The starting design is a nanobody that lies across a helix of the very short patch repair endonuclease from a Euryarchaeota archaeon and reaches the edge of a neighbouring strand. No binding experiment stands behind what follows: structures and outcomes alike are predictions.

Target: MKLYESPAFRYPDEYLCLVSVMVYRTPPASTPAVRKVMQGNKSKDTAPEIRVRAALREAGFPGYRLHWRIDDEEGRYVCRPDVSYPGRRLAIFVHGCFWHRCPKCDLPLPKSNQDYWKEKFNKNYVRDTTKKAELQRLGWRVLVIWECELPDTRSDELARSLGL

Starting nanobody: QVQLQESGGGLVQAGGSLRLSCAASGNIANALLVGWYRQAPGKERELVAGITRNGTLFYADSVKGRFTISRDNAKNTVYLQMNSLKPEDTAVYYCAVDAFRPGTRYESYFYWGQGTQVTVSS

This is the structural model for those sequences.
Amino acid sequence: MKLYESPAFRYPDEYLCLVSVMVYRTPPASTPAVRKVMQGNKSKDTAPEIRVRAALREAGFPGYRLHWRIDDEEGRYVCRPDVSYPGRRLAIFVHGCFWHRCPKCDLPLPKSNQDYWKEKFNKNYVRDTTKKAELQRLGWRVLVIWECELPDTRSDELARSLGL
Amino acid sequence: QVQLQESGGGLVQAGGSLRLSCAASGNIANALLVGWYRQAPGKERELVAGITRNGTLFYADSVKGRFTISRDNAKNTVYLQMNSLKPEDTAVYYCAVDAFRPGTRYESYFYWGQGTQVTVSS
């Protein structure tokens, strides 16, 4: 647990602002979006997802599906990837760095309610891990794009990374 | 490319202990997850314990306080210490590593060992 108890110097300054807002201080321009992230209310069409979709279209691959339901061989629900190409069995997850615990950013837990945040992030981690492992068992390729990577991602680089 | 070899499984009486080891043939120091899954007959494979790249530990509720995951980066090996074993812990245990594939920034891939049987008799 040392990584969560010693957070300094491990994340970008913009995430320091977001963490502060999540503990009830408000930056002027992003308060409603940050509150929705903390409440977990917005699970679709986030700004990072829109940017990934635009890059795929720019690269000439507009045929993706959004939140396409994937079931196992017995018809049981597995997941709805943010973006997918079902005919290629290609699933793309666009991860917010705070909620999905980006290893590069290593954002700190809020100092208050540490047990709540630890449990919430463990549940997210198990869910993310279970989805990826099950998709790969079903023959899907799984791509993970973290929001912190998007400023430096070009459409041709993304398409090449996807094998499209 | 990662290859994983489990060892340490076997038959043990309830209340006993076992230590599983997983030797990796590729560098797993920067893996997104190193961990242990298990699958009992007729059940889905479940994550039992894991270590993230940041060193965060995860345990399934059913094993908290009884199992301890650890790793030795110098030996490229992951361990699962299983104490106070119960018959419901009977399963095949799989070492798993989630890592980005070589040559790509974005594609993750789960690498699995062949599994080692753990049988806990009552």

Numbering is sequential along each chain, with no antibody scheme. CDR1 and CDR2 meet the target helix around Y125, with CDR2 also reaching the target loop at P103. CDR3 pairs with the target's backbone at V142 and V144 and returns to the helix near A133.

## Round 1

With N to Y at position 54 (CDR2) and E to S at position 107 (CDR3), the nanobody is predicted to bind far less strongly. Its N54 had hydrogen-bonded to target D106, and its E107 had formed a salt bridge with target R141. The variant has no reliable placement, so the contacts cannot tell us which substitution is responsible.

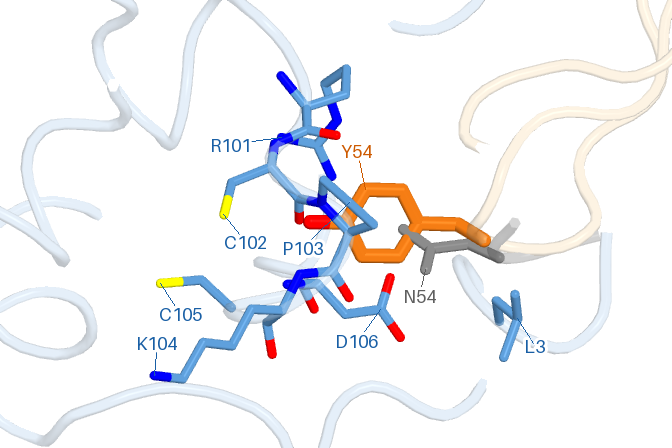
N to Y at 54, overlaid on the earlier pose near target P103 and D106, with the old side chain gray, the new orange and target residues blue. Dashes in these pictures mark polar contacts in a single prediction; the text follows the consensus of the predictions, so the two can differ.

## Round 2

The computed effect of N to V at position 54 and Y to A at position 106 (CDR3) is strongly unfavorable for binding. Again no dependable pose emerges. Valine cannot make the asparagine's side-chain hydrogen bond, and alanine lacks the ring that lay against target I145, E149, L158 and S161. Either loss could matter.

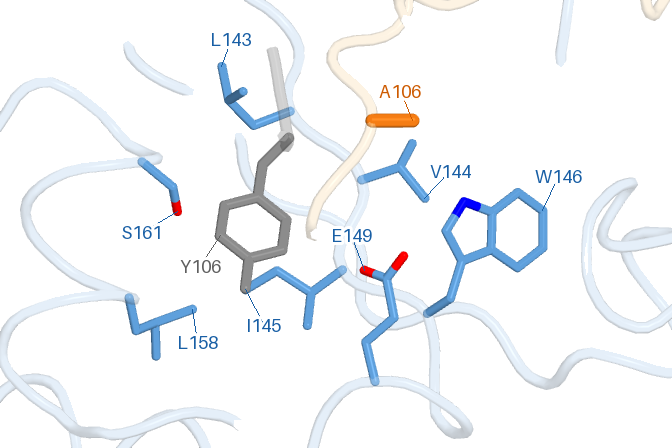
Y to A at 106, near target I145, E149 and L158.

## Round 3

Relative to the best design so far, S to N at position 108 and F to G at position 110, both in CDR3, give an equivalent predicted binder. N108 keeps the bonds to target Q136 and V142, which use its backbone. G110 gives up the ring's contact with target T129 and A133, but the nanobody shifts and framework residues L47 and Y37 meet them instead, perhaps compensating. Neither substitution is kept.

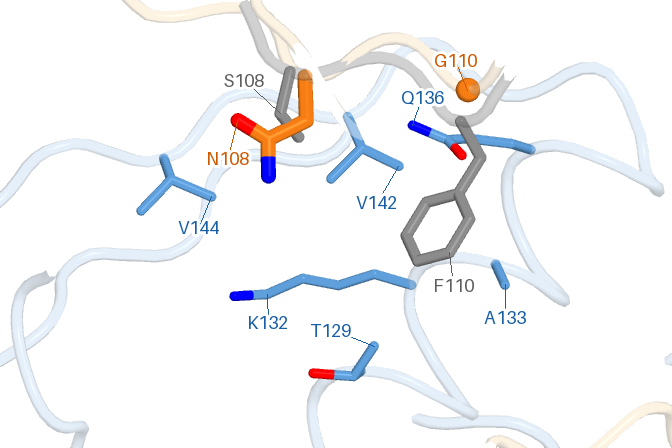
S to N at 108 and F to G at 110, near target A133, Q136 and V142.

## Round 4

Under D to L at position 98 (CDR3) and Y to S at position 106, modelled affinity drops sharply. L98 trades a salt bridge with target K132 for contact with target T129. S106 still pairs with the backbone of target V144 but loses the tyrosine's packing and its hydrogen bond to target T153, and the pose moves. I suspect the missing ring, though this pair cannot prove it.

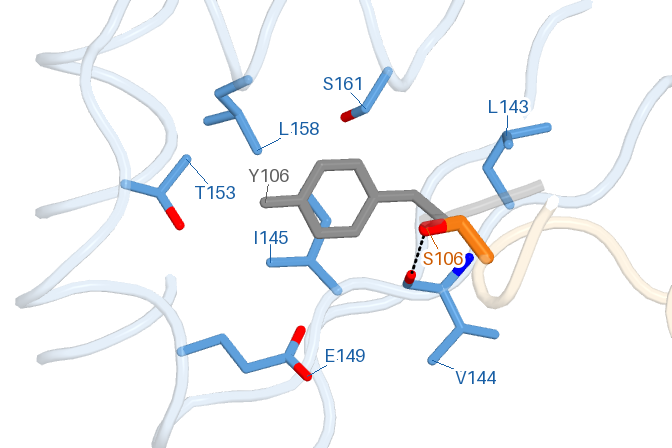
Y to S at 106, near target V144, T153 and L158.

## Round 5

With R to S at position 53 (CDR2) and F to R at position 100 (CDR3), binding is expected to increase. S53 largely lets go of target P103. Where F100 only grazed the target, R100 hydrogen-bonds to the backbone of target V144 and forms a salt bridge with target E149. That long, positive side chain is the likelier source of the gain. Both substitutions are carried forward.

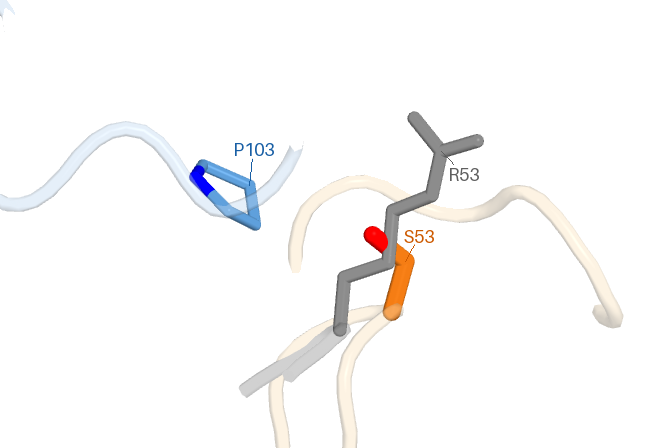
R to S at 53, beside target P103.

## Round 6

Given Y to G at position 106 and S to Q at position 108, the nanobody should bind far less strongly, by prediction. Both keep their backbone pairing with the target strand, although Q108 loses the bond to target Q136. Glycine leaves the tyrosine's site empty, suggesting that strand pairing alone is insufficient.

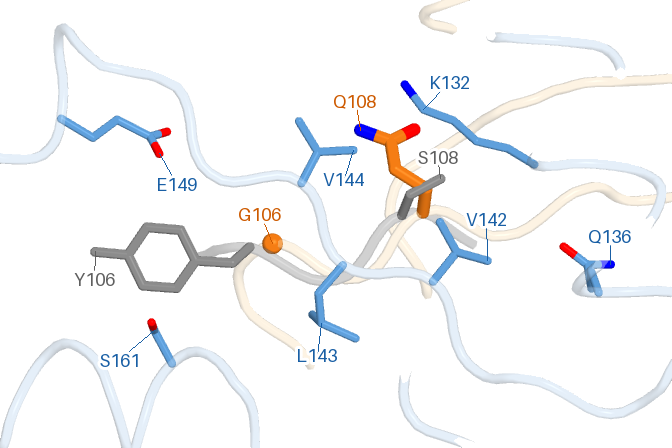
Y to G at 106 and S to Q at 108, along target V142 to V144.

## Round 7

On its own, R to P at position 105 in CDR3 is computed to be favorable for binding. The salt bridge to target E157 disappears, but proline still rests against that residue and its backbone bonds to target S161. The nanobody's Y106 also gains a hydrogen bond to target E157. Proline may steady the loop in a shape that suits the tyrosine, and it stays.

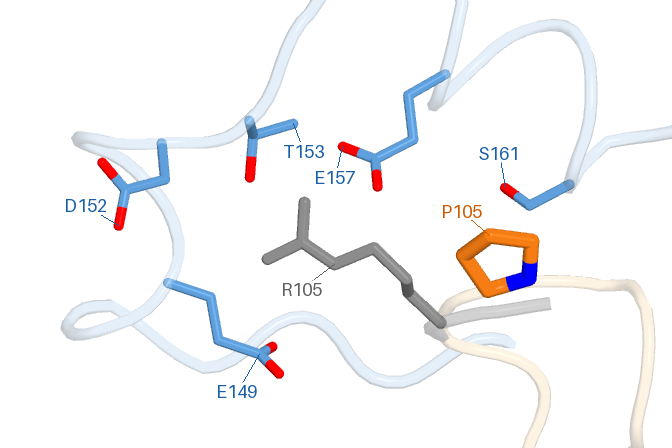
R to P at 105, near target E157 and S161.

## Round 8

Against the best design so far, L to E at position 33 (CDR1) and T to N at position 104 (CDR3) leave predicted binding about equal. E33 hydrogen-bonds to target Y125 but leaves target T129, and N104 bonds to the backbone of target S161. Meanwhile the nanobody's R100 and P105 each lose a hydrogen bond, so gains and losses may cancel. The pair is set aside.

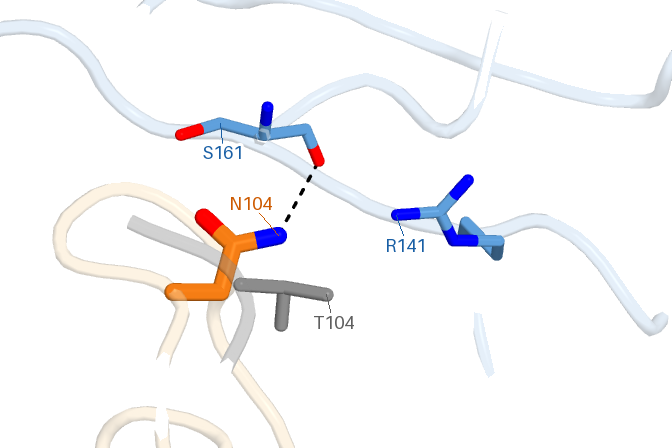
T to N at 104, near target R141 and S161.

## Round 9

After T to F at position 52 (CDR2) and R to H at position 100, computed affinity goes down. F52 lies against target Y125 as threonine did, and the pose shifts. Histidine, shorter and mostly uncharged, keeps neither of the arginine's links to target V144 and E149, which plausibly explains the decline.

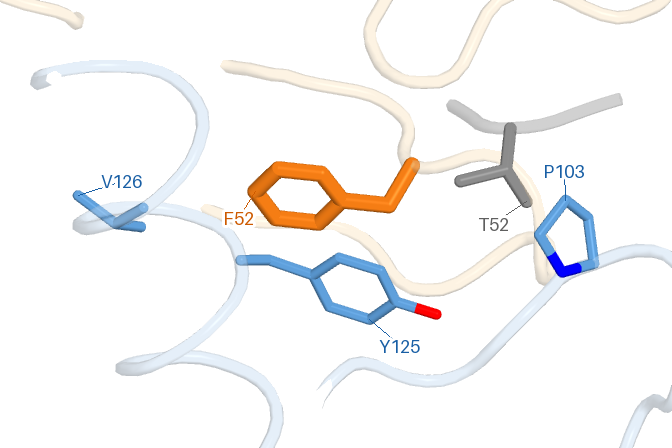
T to F at 52, near target Y125 and V126.

## Round 10

Once N to Y at position 54 and R to E at position 100 are introduced, binding is expected to fall steeply. No trustworthy pose is found. Glutamate would bring a negative charge toward target E149, a plausible repulsion, but the nanobody also gives up N54, so the blame cannot be divided.

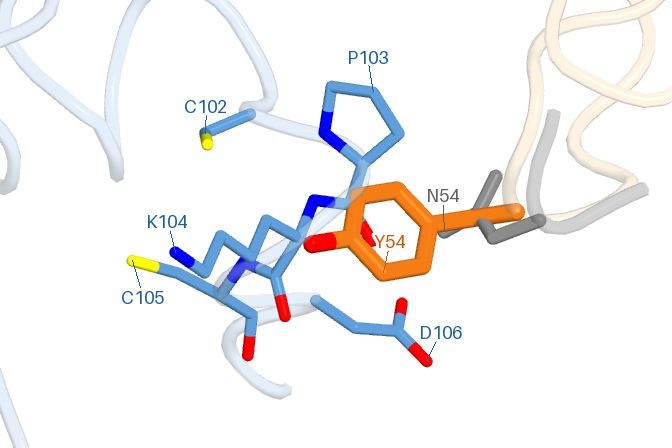
N to Y at 54, overlaid on the earlier pose near target P103 and D106.

## Round 11

If the nanobody takes T to N at position 52 and N to Y at position 54, it is predicted to bind less strongly. N52 stays against target Y125. Y54 finds the backbone of target C102 but no longer hydrogen-bonds to target P103 or D106. Framework L47 also loses contact with target T129 and T130, so the cost may be spread out.

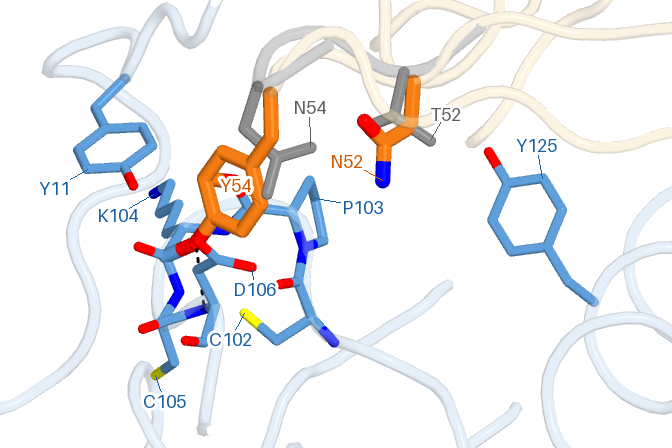
T to N at 52 and N to Y at 54, near target C102, D106 and Y125.

## Round 12

In the model, F to H at position 58 (CDR2) and Y to V at position 106 are very unfavorable for binding. The variant cannot be placed with confidence. F58 had covered target N122 and Y125, and histidine is more polar. Valine, though hydrophobic, has neither the tyrosine's reach nor its hydroxyl for target T153 and E157.

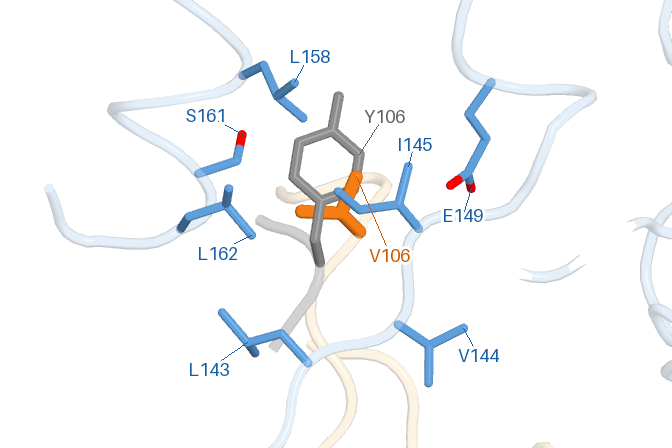
Y to V at 106, near target I145, E149 and L158.

## Round 13

N to Y at position 54 and F to I at position 110 make a binder predicted to match the best design so far. Y54 exchanges the asparagine's hydrogen bonds for packing against target R101 and Y125, so tyrosine can be accommodated here. I110 preserves most of the phenylalanine's contacts along the target helix. Neither is retained.

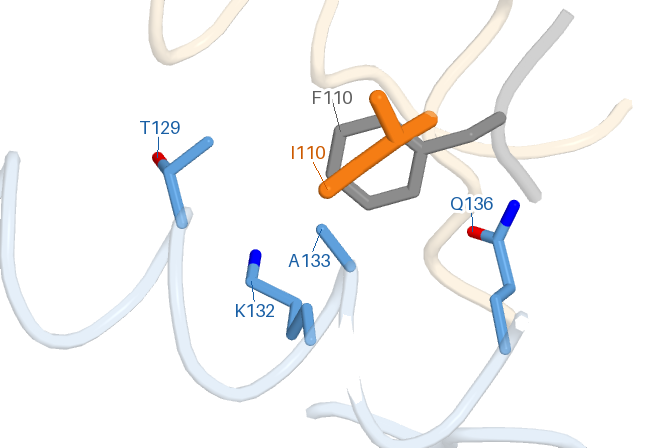
F to I at 110, against target T129, K132 and A133.

## Round 14

Under L to N at position 33 and D to L at position 98, predicted affinity goes up. N33 leaves target T129 but hydrogen-bonds to target Y125. L98 loses the salt bridge to target K132 and makes no consistent contact, while the nanobody's R101 no longer sits near the like-charged target R141. E33 also bonded to that tyrosine without a net gain, so the contacts explain this only partly. Both substitutions are kept.

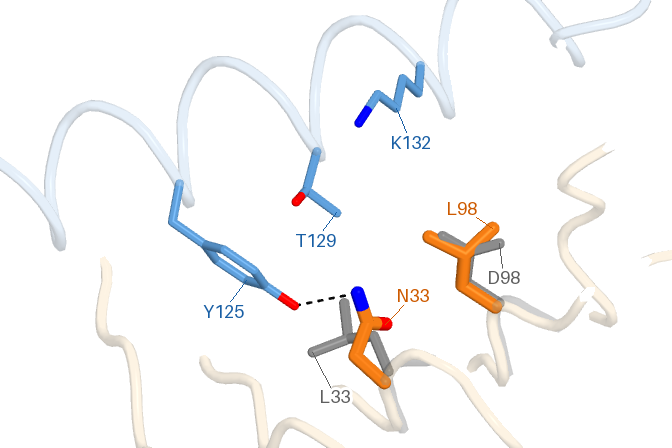
L to N at 33 and D to L at 98, near target Y125, T129 and K132.

## Round 15

With L to Y at position 57 (CDR2) and E to Q at position 107, binding is expected to stay level. Position 57 only brushes target N122 either way. Q107 loses the salt bridge but still lies against target R141 and L143, suggesting that packing matters more here than charge. The pair is not adopted.

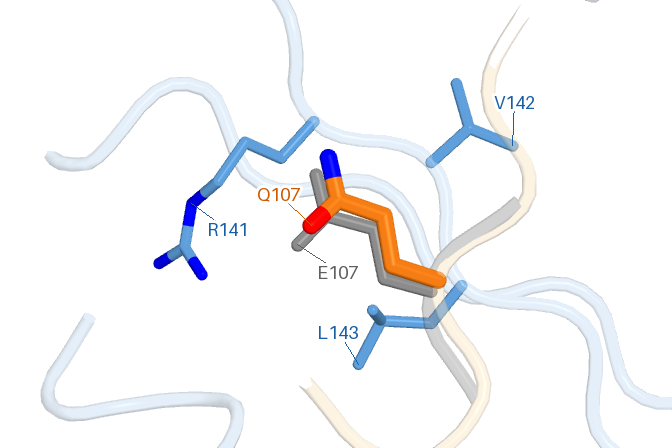
E to Q at 107, near target R141 and L143.

## What the target wants

The best design overall comes from round 14 and carries N33, S53, L98, R100 and P105. It has a confidently modelled interface and is predicted to bind far better than the start.

Final nanobody: QVQLQESGGGLVQAGGSLRLSCAASGNIANALNVGWYRQAPGKERELVAGITSNGTLFYADSVKGRFTISRDNAKNTVYLQMNSLKPEDTAVYYCAVLARRPGTPYESYFYWGQGTQVTVSS

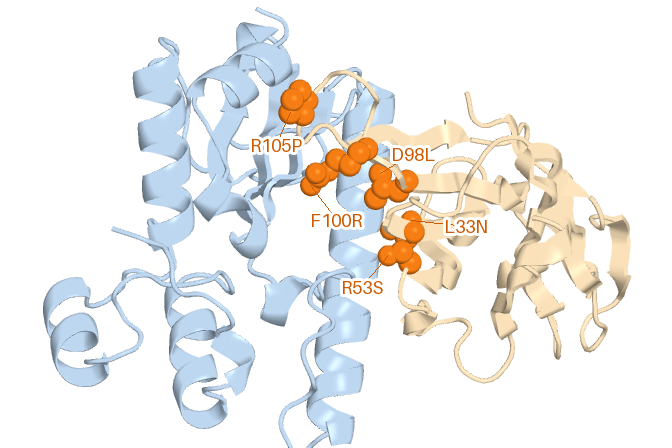
The final complex, target pale blue and nanobody pale orange, with side chains that differ from the start as orange spheres.

The predictions favor a CDR3 that pairs with the target strand through positions 106 and 108, with tyrosine at 106 packed against target I145 and L158 and bonded to target T153 and E157. Beside it they favor proline at 105, the only substitution tested alone, and arginine at 100 facing target E149.

Along the target helix, the favored design has asparagine at 33, threonine at 52 and phenylalanine at 58 around target Y125, while its N54 holds the nearby target loop. Positions 57, 107 and 110 look more forgiving, and the salt bridges from 98, 105 and 107 appear dispensable.

The predictions argue against a smaller residue at 106, and against histidine or an acid at 100. Each was tried alongside another substitution, but every such variant lost ground.